The target is UDP-2,4-diacetamido-2,4,6-trideoxy-beta-L-altropyranose hydrolase from Burkholderiaceae.

Target sequence: MKVAIRADASVQIGSGHAVRCLTLADELRARGAEVLFISRAHQGGARALLEQRGYTCVVLPAPTISDALLGDLAHSAWLGVSMEEDLAQTAAAVQGWAADWLVVDHYAIDWRWERAMRSYVPRIMAIDDLADRRHDCDLLLDQNFYCDMETRYEGLVPAHCRCLLGPSYALLRAEFAAVSRPHREQGAVKRILLFMGGVDRDNATATALRGLNEAASAGIAIDVVLGAAAPHLEQVRALCDVTPNVHLHVQIDNMAELMASADLAIGACGSATWERCFLGLPTITIVLADNQRKSAHDLAQAGYIVNLGDVETVTPHAVARAVHAMIEDPAGRAAMSHRVEALASRRGPIAADLICE

Starting minibinder sequence: SELEEIAEELLEEAEEFVEENFPDEDVEVEVEVEEKDGKKSIVATFTLGDIEYVFYMRTREQVEDFIRILEGMYDFELRRR

Predicted structure:
């Protein structure tokens, strides 16, 4: 089985699309598939990350600087070239390699590109979470939770397309399947995990940590996680050094162990959301980006998280009140843990199973 | 090294492919071994006109896949003309 994956990273796009595609690639390779990545040489591109993980990639040429919009999609600019140019370049790689499947995770790509690509590859999978455009694909994955998730793609995919909708299909790193699932009974909160993403551009970590210092009693351990390249790492380190029972972790590879050992988390609404849900970890959230807001709202409405809203408006005192409320409500924490575990539990074949059939 | 030997073989195959299939075009192939963060890779650059394609490979199997990719790209360019 040969699977080609078309995904980009850049300073504008971020790395999230490439990272989730790497998780899929790992699942495919574990099932005996060969994987080829196809990625454009954007500034801040995915090349180094893909190579470090041991994947062959075709690096498409750097974007042409154009003063015109290259298409009519909300994110057309993310492609860096015209849709026709990207199609031609990708088709050459896909056909030359004789891919059995093409996976596309790109907000600038829709049914027009995918339909043309069917001349070069037998099957297409789309990874999406916007539900804002049509896809001509055989398999669609949207791992996010929305109250209307079951209907979001009505009229957007072919009738034969199989849709994998919701957190029960989430792409989860292998370490999460391997960790022992904690028994989260109605006990005291003894460990809190604070992880606002590896970069945390807005320094929400510092805001949350100040709130934790206000709310958390002696005897509660706090694990703070940041990436090595986080712009506010030294500011956070300084704050951790003067805060009792706080442990700073920089650029770790054991997140599943930290989540499994935690009783409560403060986090963002990115891909780590489904990781926390899978491990039944009750979470207070802060919205860090516009694309997180709808899912965070719907998760909170359904009782899966306590959402504090946008990082621009969240105060340490608001964090402190939410943390205190969660500490004082063991029955509520246990109920939330059960709900998120049920939300994220596997209910059938995942994308890698269906591709490798 | 074995990787450098594979890189030399790749360059020879790619130059032959270019000569046979693009005889009247300004086409360039470069192949080198690059080391980054303690890891070695074969880096092949294929230039066709003003388009540059860069490939990263670490095994002979990946090099064989690259040759098939070049053949597919040649077929595709012929159909575009």

All structures were computed rather than measured, so every effect on binding should be read as a prediction.

The first step changed Lys39 to Arg in the binder's second strand. The starting design could not be placed reliably on the target, so the lysine had no identifiable partner. The substitution was predicted to leave the complex essentially unchanged. Exchanging one positive side chain for another did not settle the placement, and the starting design remained the current lead.

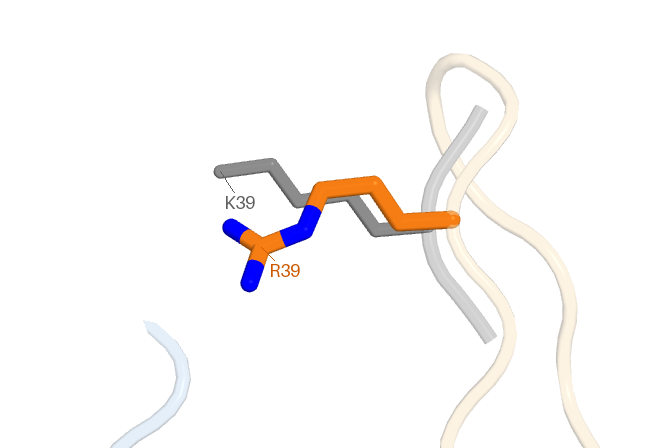
Lys39 to Arg, with the old binder laid onto the new pose and no target residue near enough to draw; close-ups show the old side chain in gray, the new in orange and target residues in blue. Throughout, dashed lines are the polar contacts of just the one model drawn; the text follows the consensus of the predictions, so the two can differ.

Next came Tyr56 to Arg in the third strand, where the tyrosine likewise had no assignable contacts. Given this substitution, the model expected diminished binding. The placement stayed uncertain, offering no explanation, and the arginine was dropped.

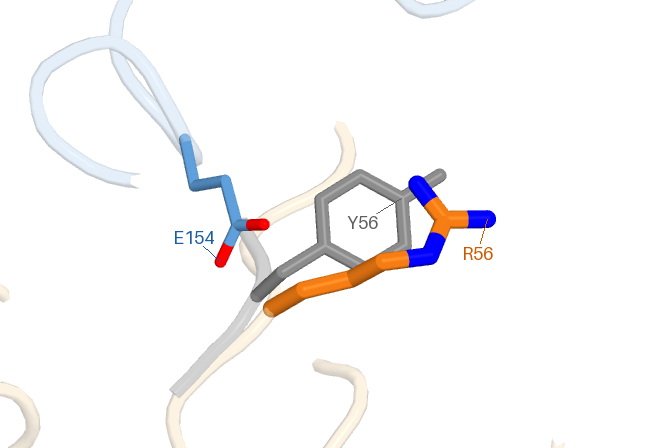
Tyr56 to Arg, with the old binder laid onto the new pose and target Glu154 shown.

Arg80, in the second helix and also without a known partner, was changed to Phe. This variant was predicted to bind much as before. The added ring brought no dependable binding arrangement and was not kept.

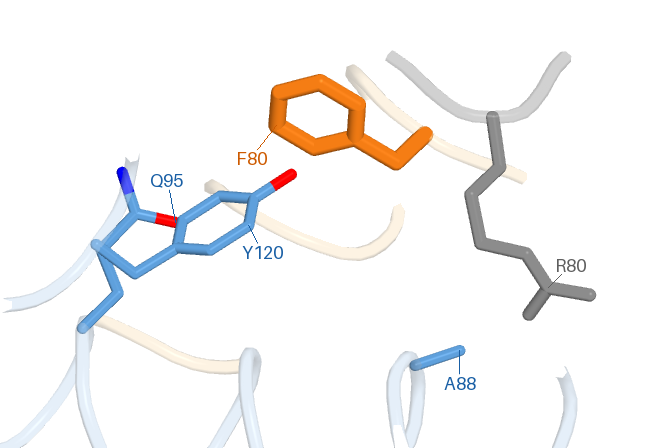
Arg80 to Phe, with target Ala88, Gln95 and Tyr120.

The following step combined Tyr56 to Gln with Ile69 to Ser and Phe76 to Thr in the second helix, all still without defined contacts. Together they were predicted to destabilize the complex. The variant had no convincing placement and was discarded. Each substitution removed nonpolar surface, a plausible cost, but none could be blamed individually.

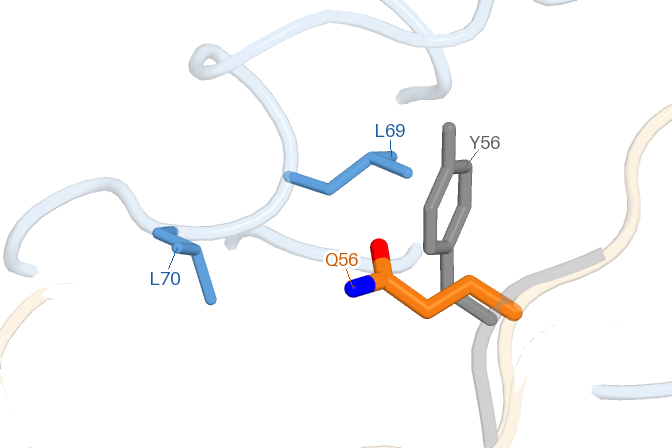
Tyr56 to Gln, with the old binder laid onto the new pose and target Leu69 and Leu70 shown.

Tyr56, still without an established partner, was then changed to Phe. The model expected improved binding, and this variant became the current lead. The binder now had a credible position, with Phe56 packed against target Glu51 and a backbone hydrogen bond linking it to target Thr56. Phenylalanine is tyrosine without its hydroxyl, so the site probably suited a ring with no polar tip to bury.

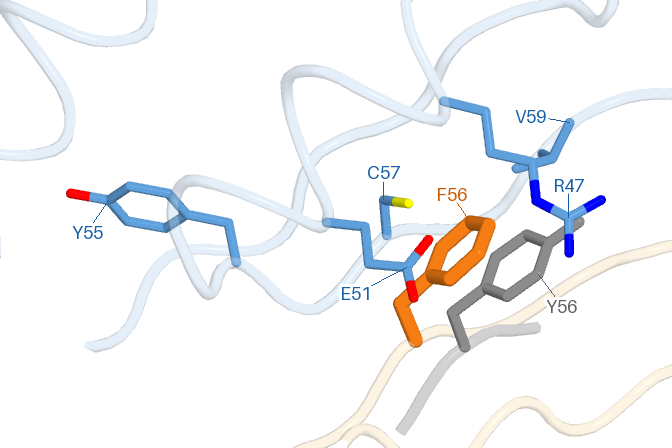
Tyr56 to Phe, with target Arg47, Glu51, Tyr55, Cys57 and Val59.

Ile51 to Val, Phe55 to Asn and Arg79 to Tyr were made together. In the third strand, Ile51 had rested on target Pro61 and Phe55 on target Val58, while Arg79 in the second helix had hydrogen bonded to target Gln95. The variant was predicted to bind more loosely and was rejected. It no longer held a reliable position. Reduced nonpolar packing along the strand may have contributed, though it could not be separated from the loss of the arginine.

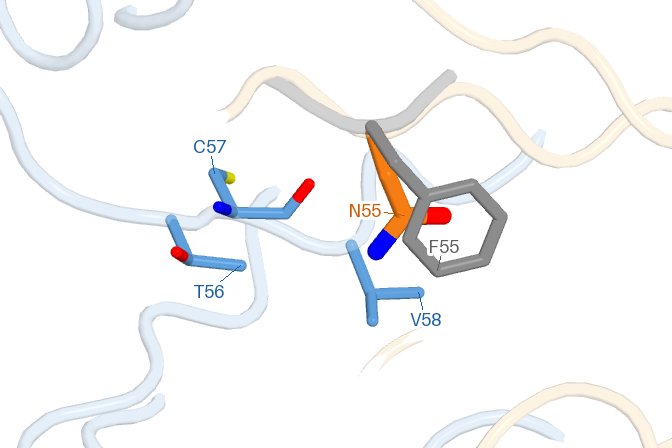
Phe55 to Asn, with target Thr56, Cys57 and Val58.

Another step combined Tyr53 to Leu, Phe56 to Glu and Arg68 to Ile. Tyr53, in the third strand, had packed on target Val58, and Phe56 on target Glu51. Arg68, in the second helix, had lain near the like charge of target Lys2. The set was predicted to destabilize the complex severely and was dropped. The placement again became uncertain. Putting an acid where a ring had met target Glu51 was a likely liability, although this step did not isolate it.

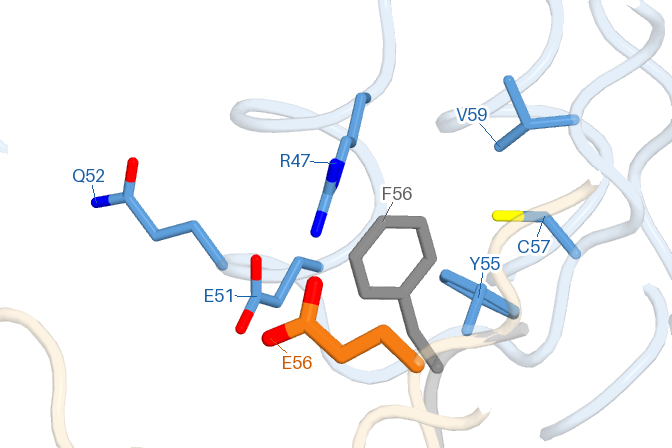
Phe56 to Glu, with the variant laid onto the earlier design's pose and target Arg47, Glu51, Gln52, Tyr55, Cys57 and Val59 shown.

Binder Ile51, which packed on target Pro61, was next changed to Lys. The model expected greatly improved binding, and the variant became the current lead. Lys51 kept the proline contact and formed a salt bridge with target Glu85. Binder Tyr53 shifted from target Val58 to Pro61, and Phe56 exchanged its hydrogen bond to target Thr56 for backbone pairing with target Cys57. A long, unbranched side chain may have let the strand settle better against the target; the contacts alone did not show whether the charge mattered.

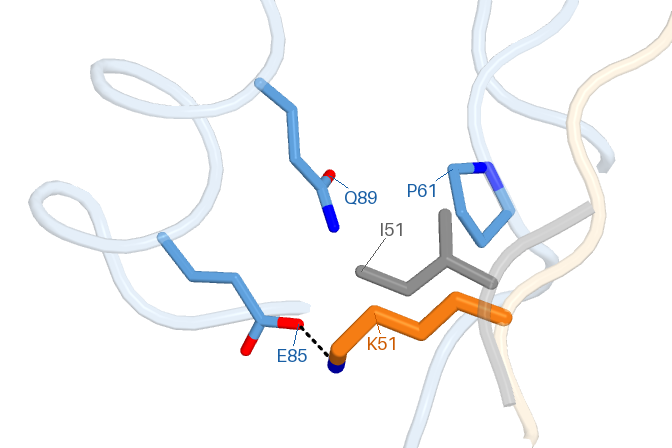
Ile51 to Lys, with target Pro61, Glu85 and Gln89.

Val54 to Thr altered a third-strand residue that both packed on target Val59 and paired with its backbone. The variant was predicted to bind more tightly and became the current lead. Threonine preserved both interactions, as suited a similarly branched residue that favors strands. Elsewhere, binder Ser41 gained a hydrogen bond to target Glu51 and Phe55 met target Cys57, while binder Phe56, Arg58 and Gln62 lost interactions with target Cys57, Gly54 and Thr56, respectively. These mixed shifts did not clearly explain the gain.

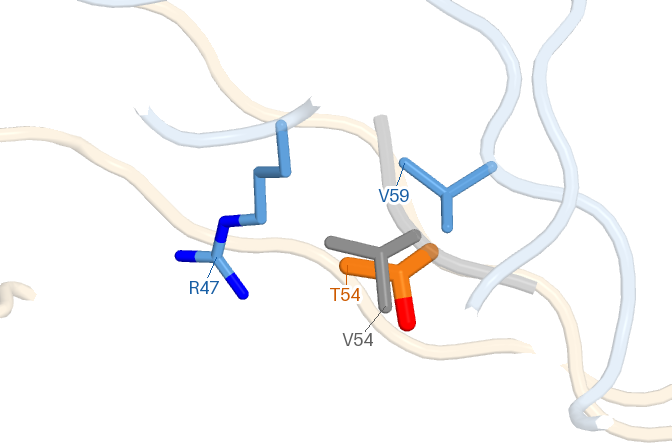
Val54 to Thr, with target Arg47 and Val59.

Leu3, in the first helix and with no persistent target contact, was changed to Ala. This was predicted to destabilize the complex, so leucine stayed. Alanine made no contact either, although binder Gln62 regained target Thr56 and Phe55 lost target Cys57. The cost was probably indirect, perhaps through poorer packing within the binder.

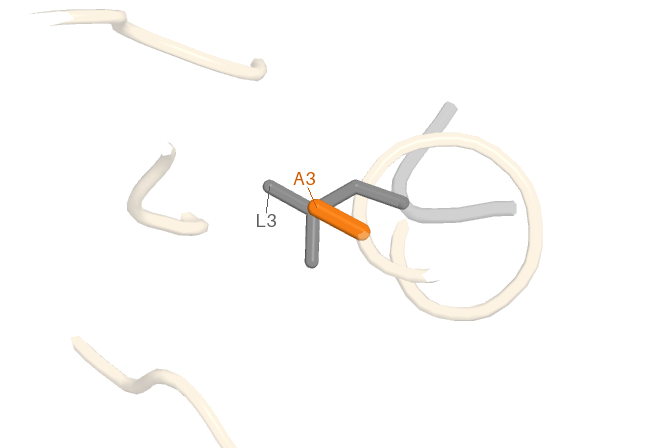
Leu3 to Ala, with no target residue near enough to draw.

Glu77 to Phe replaced a second-helix residue that did not consistently touch the target. The model expected about the same binding, and the current lead was retained. The ring found no partner, which probably explained its lack of effect. Binder Gln62 and Phe55 shifted just as in the preceding step, suggesting that those shifts had not caused the earlier loss.

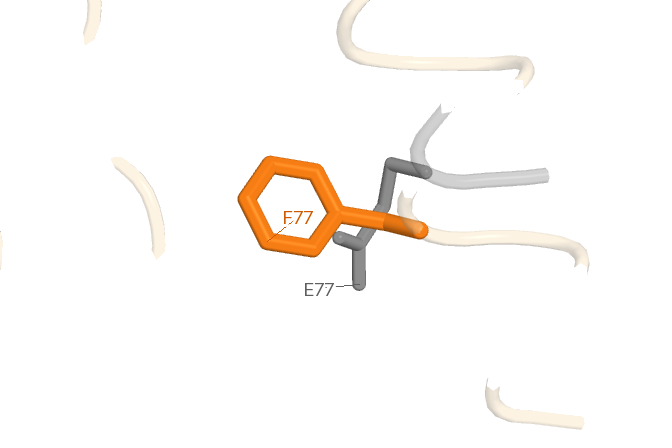
Glu77 to Phe, with no target residue near enough to draw.

Val27, a first-strand residue with no lasting target contact, was changed to Ala. The variant was predicted to bind roughly as before and was not adopted. Ala27 also stayed clear of the target. Binder Phe55 lost its packing on target Cys57, and Met73 its packing on target Ala92, apparently at little cost.

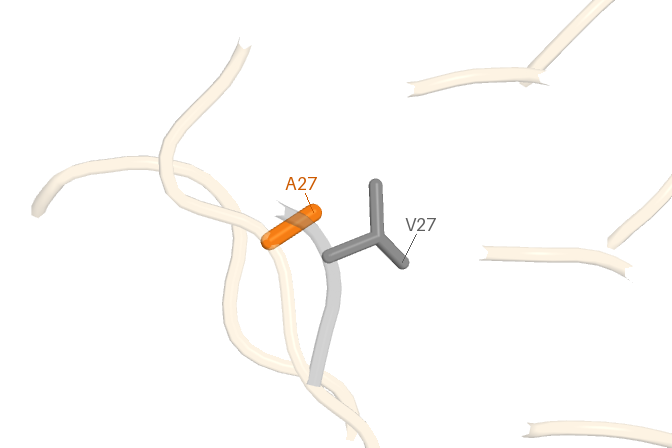
Val27 to Ala, with no target residue near enough to draw.

Val27 to Ala was then combined with Ser41 to Asn in the second strand and Tyr74 to Arg in the second helix. Only Ser41 had made a steady contact, its hydrogen bond to target Glu51. The combination was predicted to stabilize the complex, and all three substitutions entered the current lead.

Asn41 bonded to the backbone of target Glu51, while Ala27 and Arg74 had no regular partners. Binder Phe56 recovered its backbone pairing with target Cys57, and Arg58 its packing on target Gly54; the contacts lost with Ala27 alone were again absent. Since Ala27 alone had been neutral, the gain probably involved Asn41, Arg74 or both, but neither was tested separately.

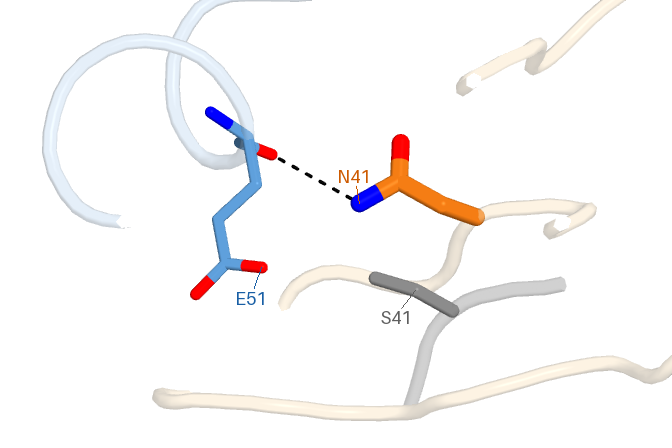
Ser41 to Asn, with target Glu51.

Binder Lys51, which lay on target Pro61 and paired with target Glu85, was changed to Met. The model expected essentially unaltered binding, and lysine was retained. Methionine kept the proline packing without the salt bridge. This suggested that the earlier advantage over isoleucine owed more to a long, flexible side chain than to positive charge.

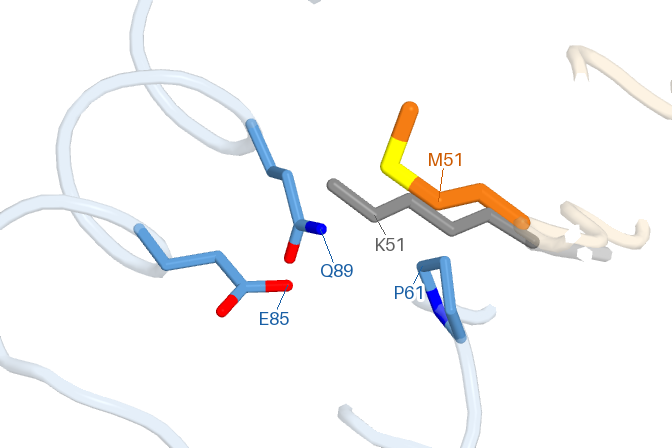
Lys51 to Met, with target Pro61, Glu85 and Gln89.

Phe56 to Asp replaced a ring that by now packed against target Arg47, Glu51, Cys57 and Val59, at a position paired with the Cys57 backbone. The variant was predicted to bind far more loosely and was rejected. Asp56 formed a salt bridge with target Arg47 and still touched target Glu51, but lost Cys57 and Val59. Binder Arg58 gained a salt bridge to target Glu51 while leaving target Gly54, and Asn41 traded its backbone hydrogen bond for packing. The new charge pairs apparently could not replace the ring's broad nonpolar contact and the strand pairing.

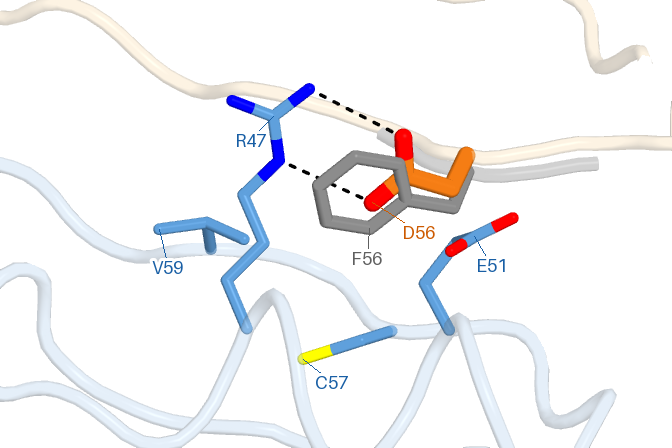
Phe56 to Asp, with target Arg47, Glu51, Cys57 and Val59.

Binder Glu52, in the third strand, only grazed target Val59, Leu60 and Pro61 before being changed to Leu. The substitution was predicted to destabilize the complex and was not kept. Leucine came no closer to those residues, and binder Asn41 lost its hydrogen bond to the backbone of target Glu51. The extra nonpolar surface seemed to bring no useful packing, though the reason for the loss was unclear.

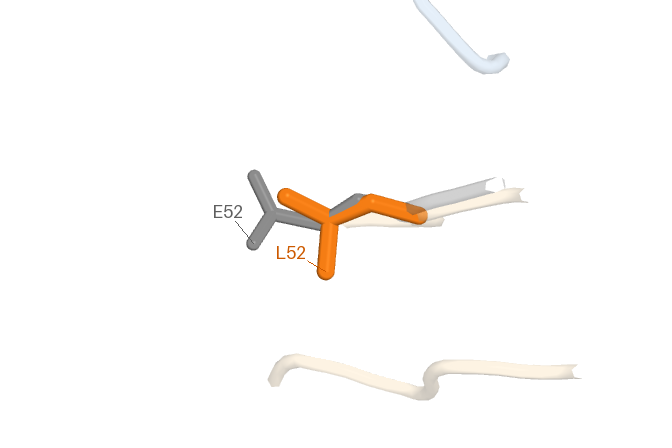
Glu52 to Leu, with no target residue near enough to draw.

Met73 to Ala shortened a second-helix residue that just brushed target Ala92. The model expected sharply diminished binding, and methionine stayed. Alanine made similarly faint contact, binder Asn41 exchanged its bond to the backbone of target Glu51 for another hydrogen bond to that residue, and binder Arg79 bonded to target Gln95. These changes hardly explained so large a loss. Methionine may have supported the helix against the rest of the binder.

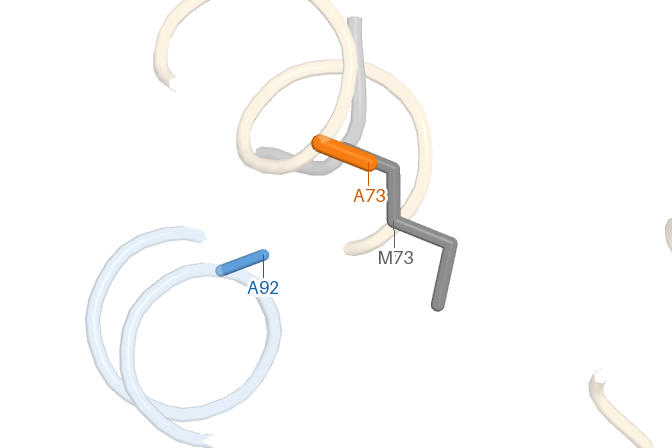
Met73 to Ala, with target Ala92.

The best design overall carried Val27 to Ala, Ser41 to Asn, Ile51 to Lys, Val54 to Thr, Tyr56 to Phe and Tyr74 to Arg. It had a well-defined modeled interface and was predicted to bind far better than the starting design.

Final sequence: SELEEIAEELLEEAEEFVEENFPDEDAEVEVEVEEKDGKKNIVATFTLGDKEYTFFMRTREQVEDFIRILEGMRDFELRRR

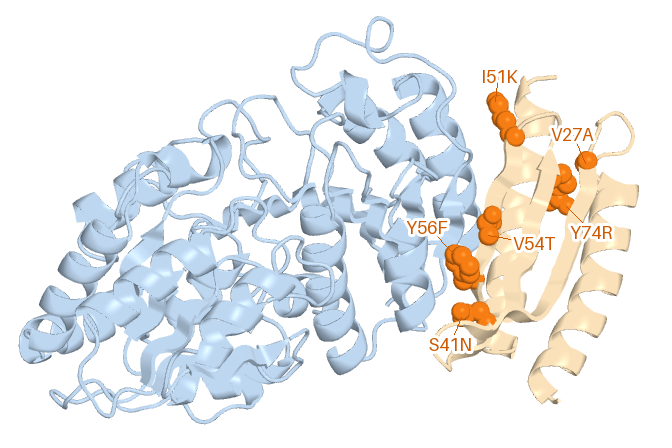
The final complex, with the target in pale blue, the binder in pale orange and side chains that differ from the start as orange spheres.

For this target, the predictions favor a binder strand that pairs with the backbone of target Cys57 and Val59. Along that strand, they favor Phe at position 56, a long, unbranched Lys or Met at position 51 against target Pro61, and Thr over Val at position 54. Binder Tyr53 covered target Leu60, Pro61 and Gln89, and Phe55 covered target Val58, although neither ring was tested alone.

The binder's second helix supplied further nonpolar contact, with Ile69 on target Leu36, Ala93 and Trp97, and Phe76 on target Ala91, Ala92 and Tyr120. Polar interactions surrounded this packing: binder Glu34 with target Arg47, Lys36 and Asn41 with target Glu51, Gln62 with target Thr56, and Asp65 with target Lys2 and Trp97. These were features of the best model whose individual worth was not established.

The predictions argue against a charged residue or a hydroxyl-bearing ring at binder position 56, against leucine at 52, and against trimming Leu3 or Met73 to alanine, even though those two residues made little or no contact. Overall, they favor well-fitted packing and strand pairing over added salt bridges.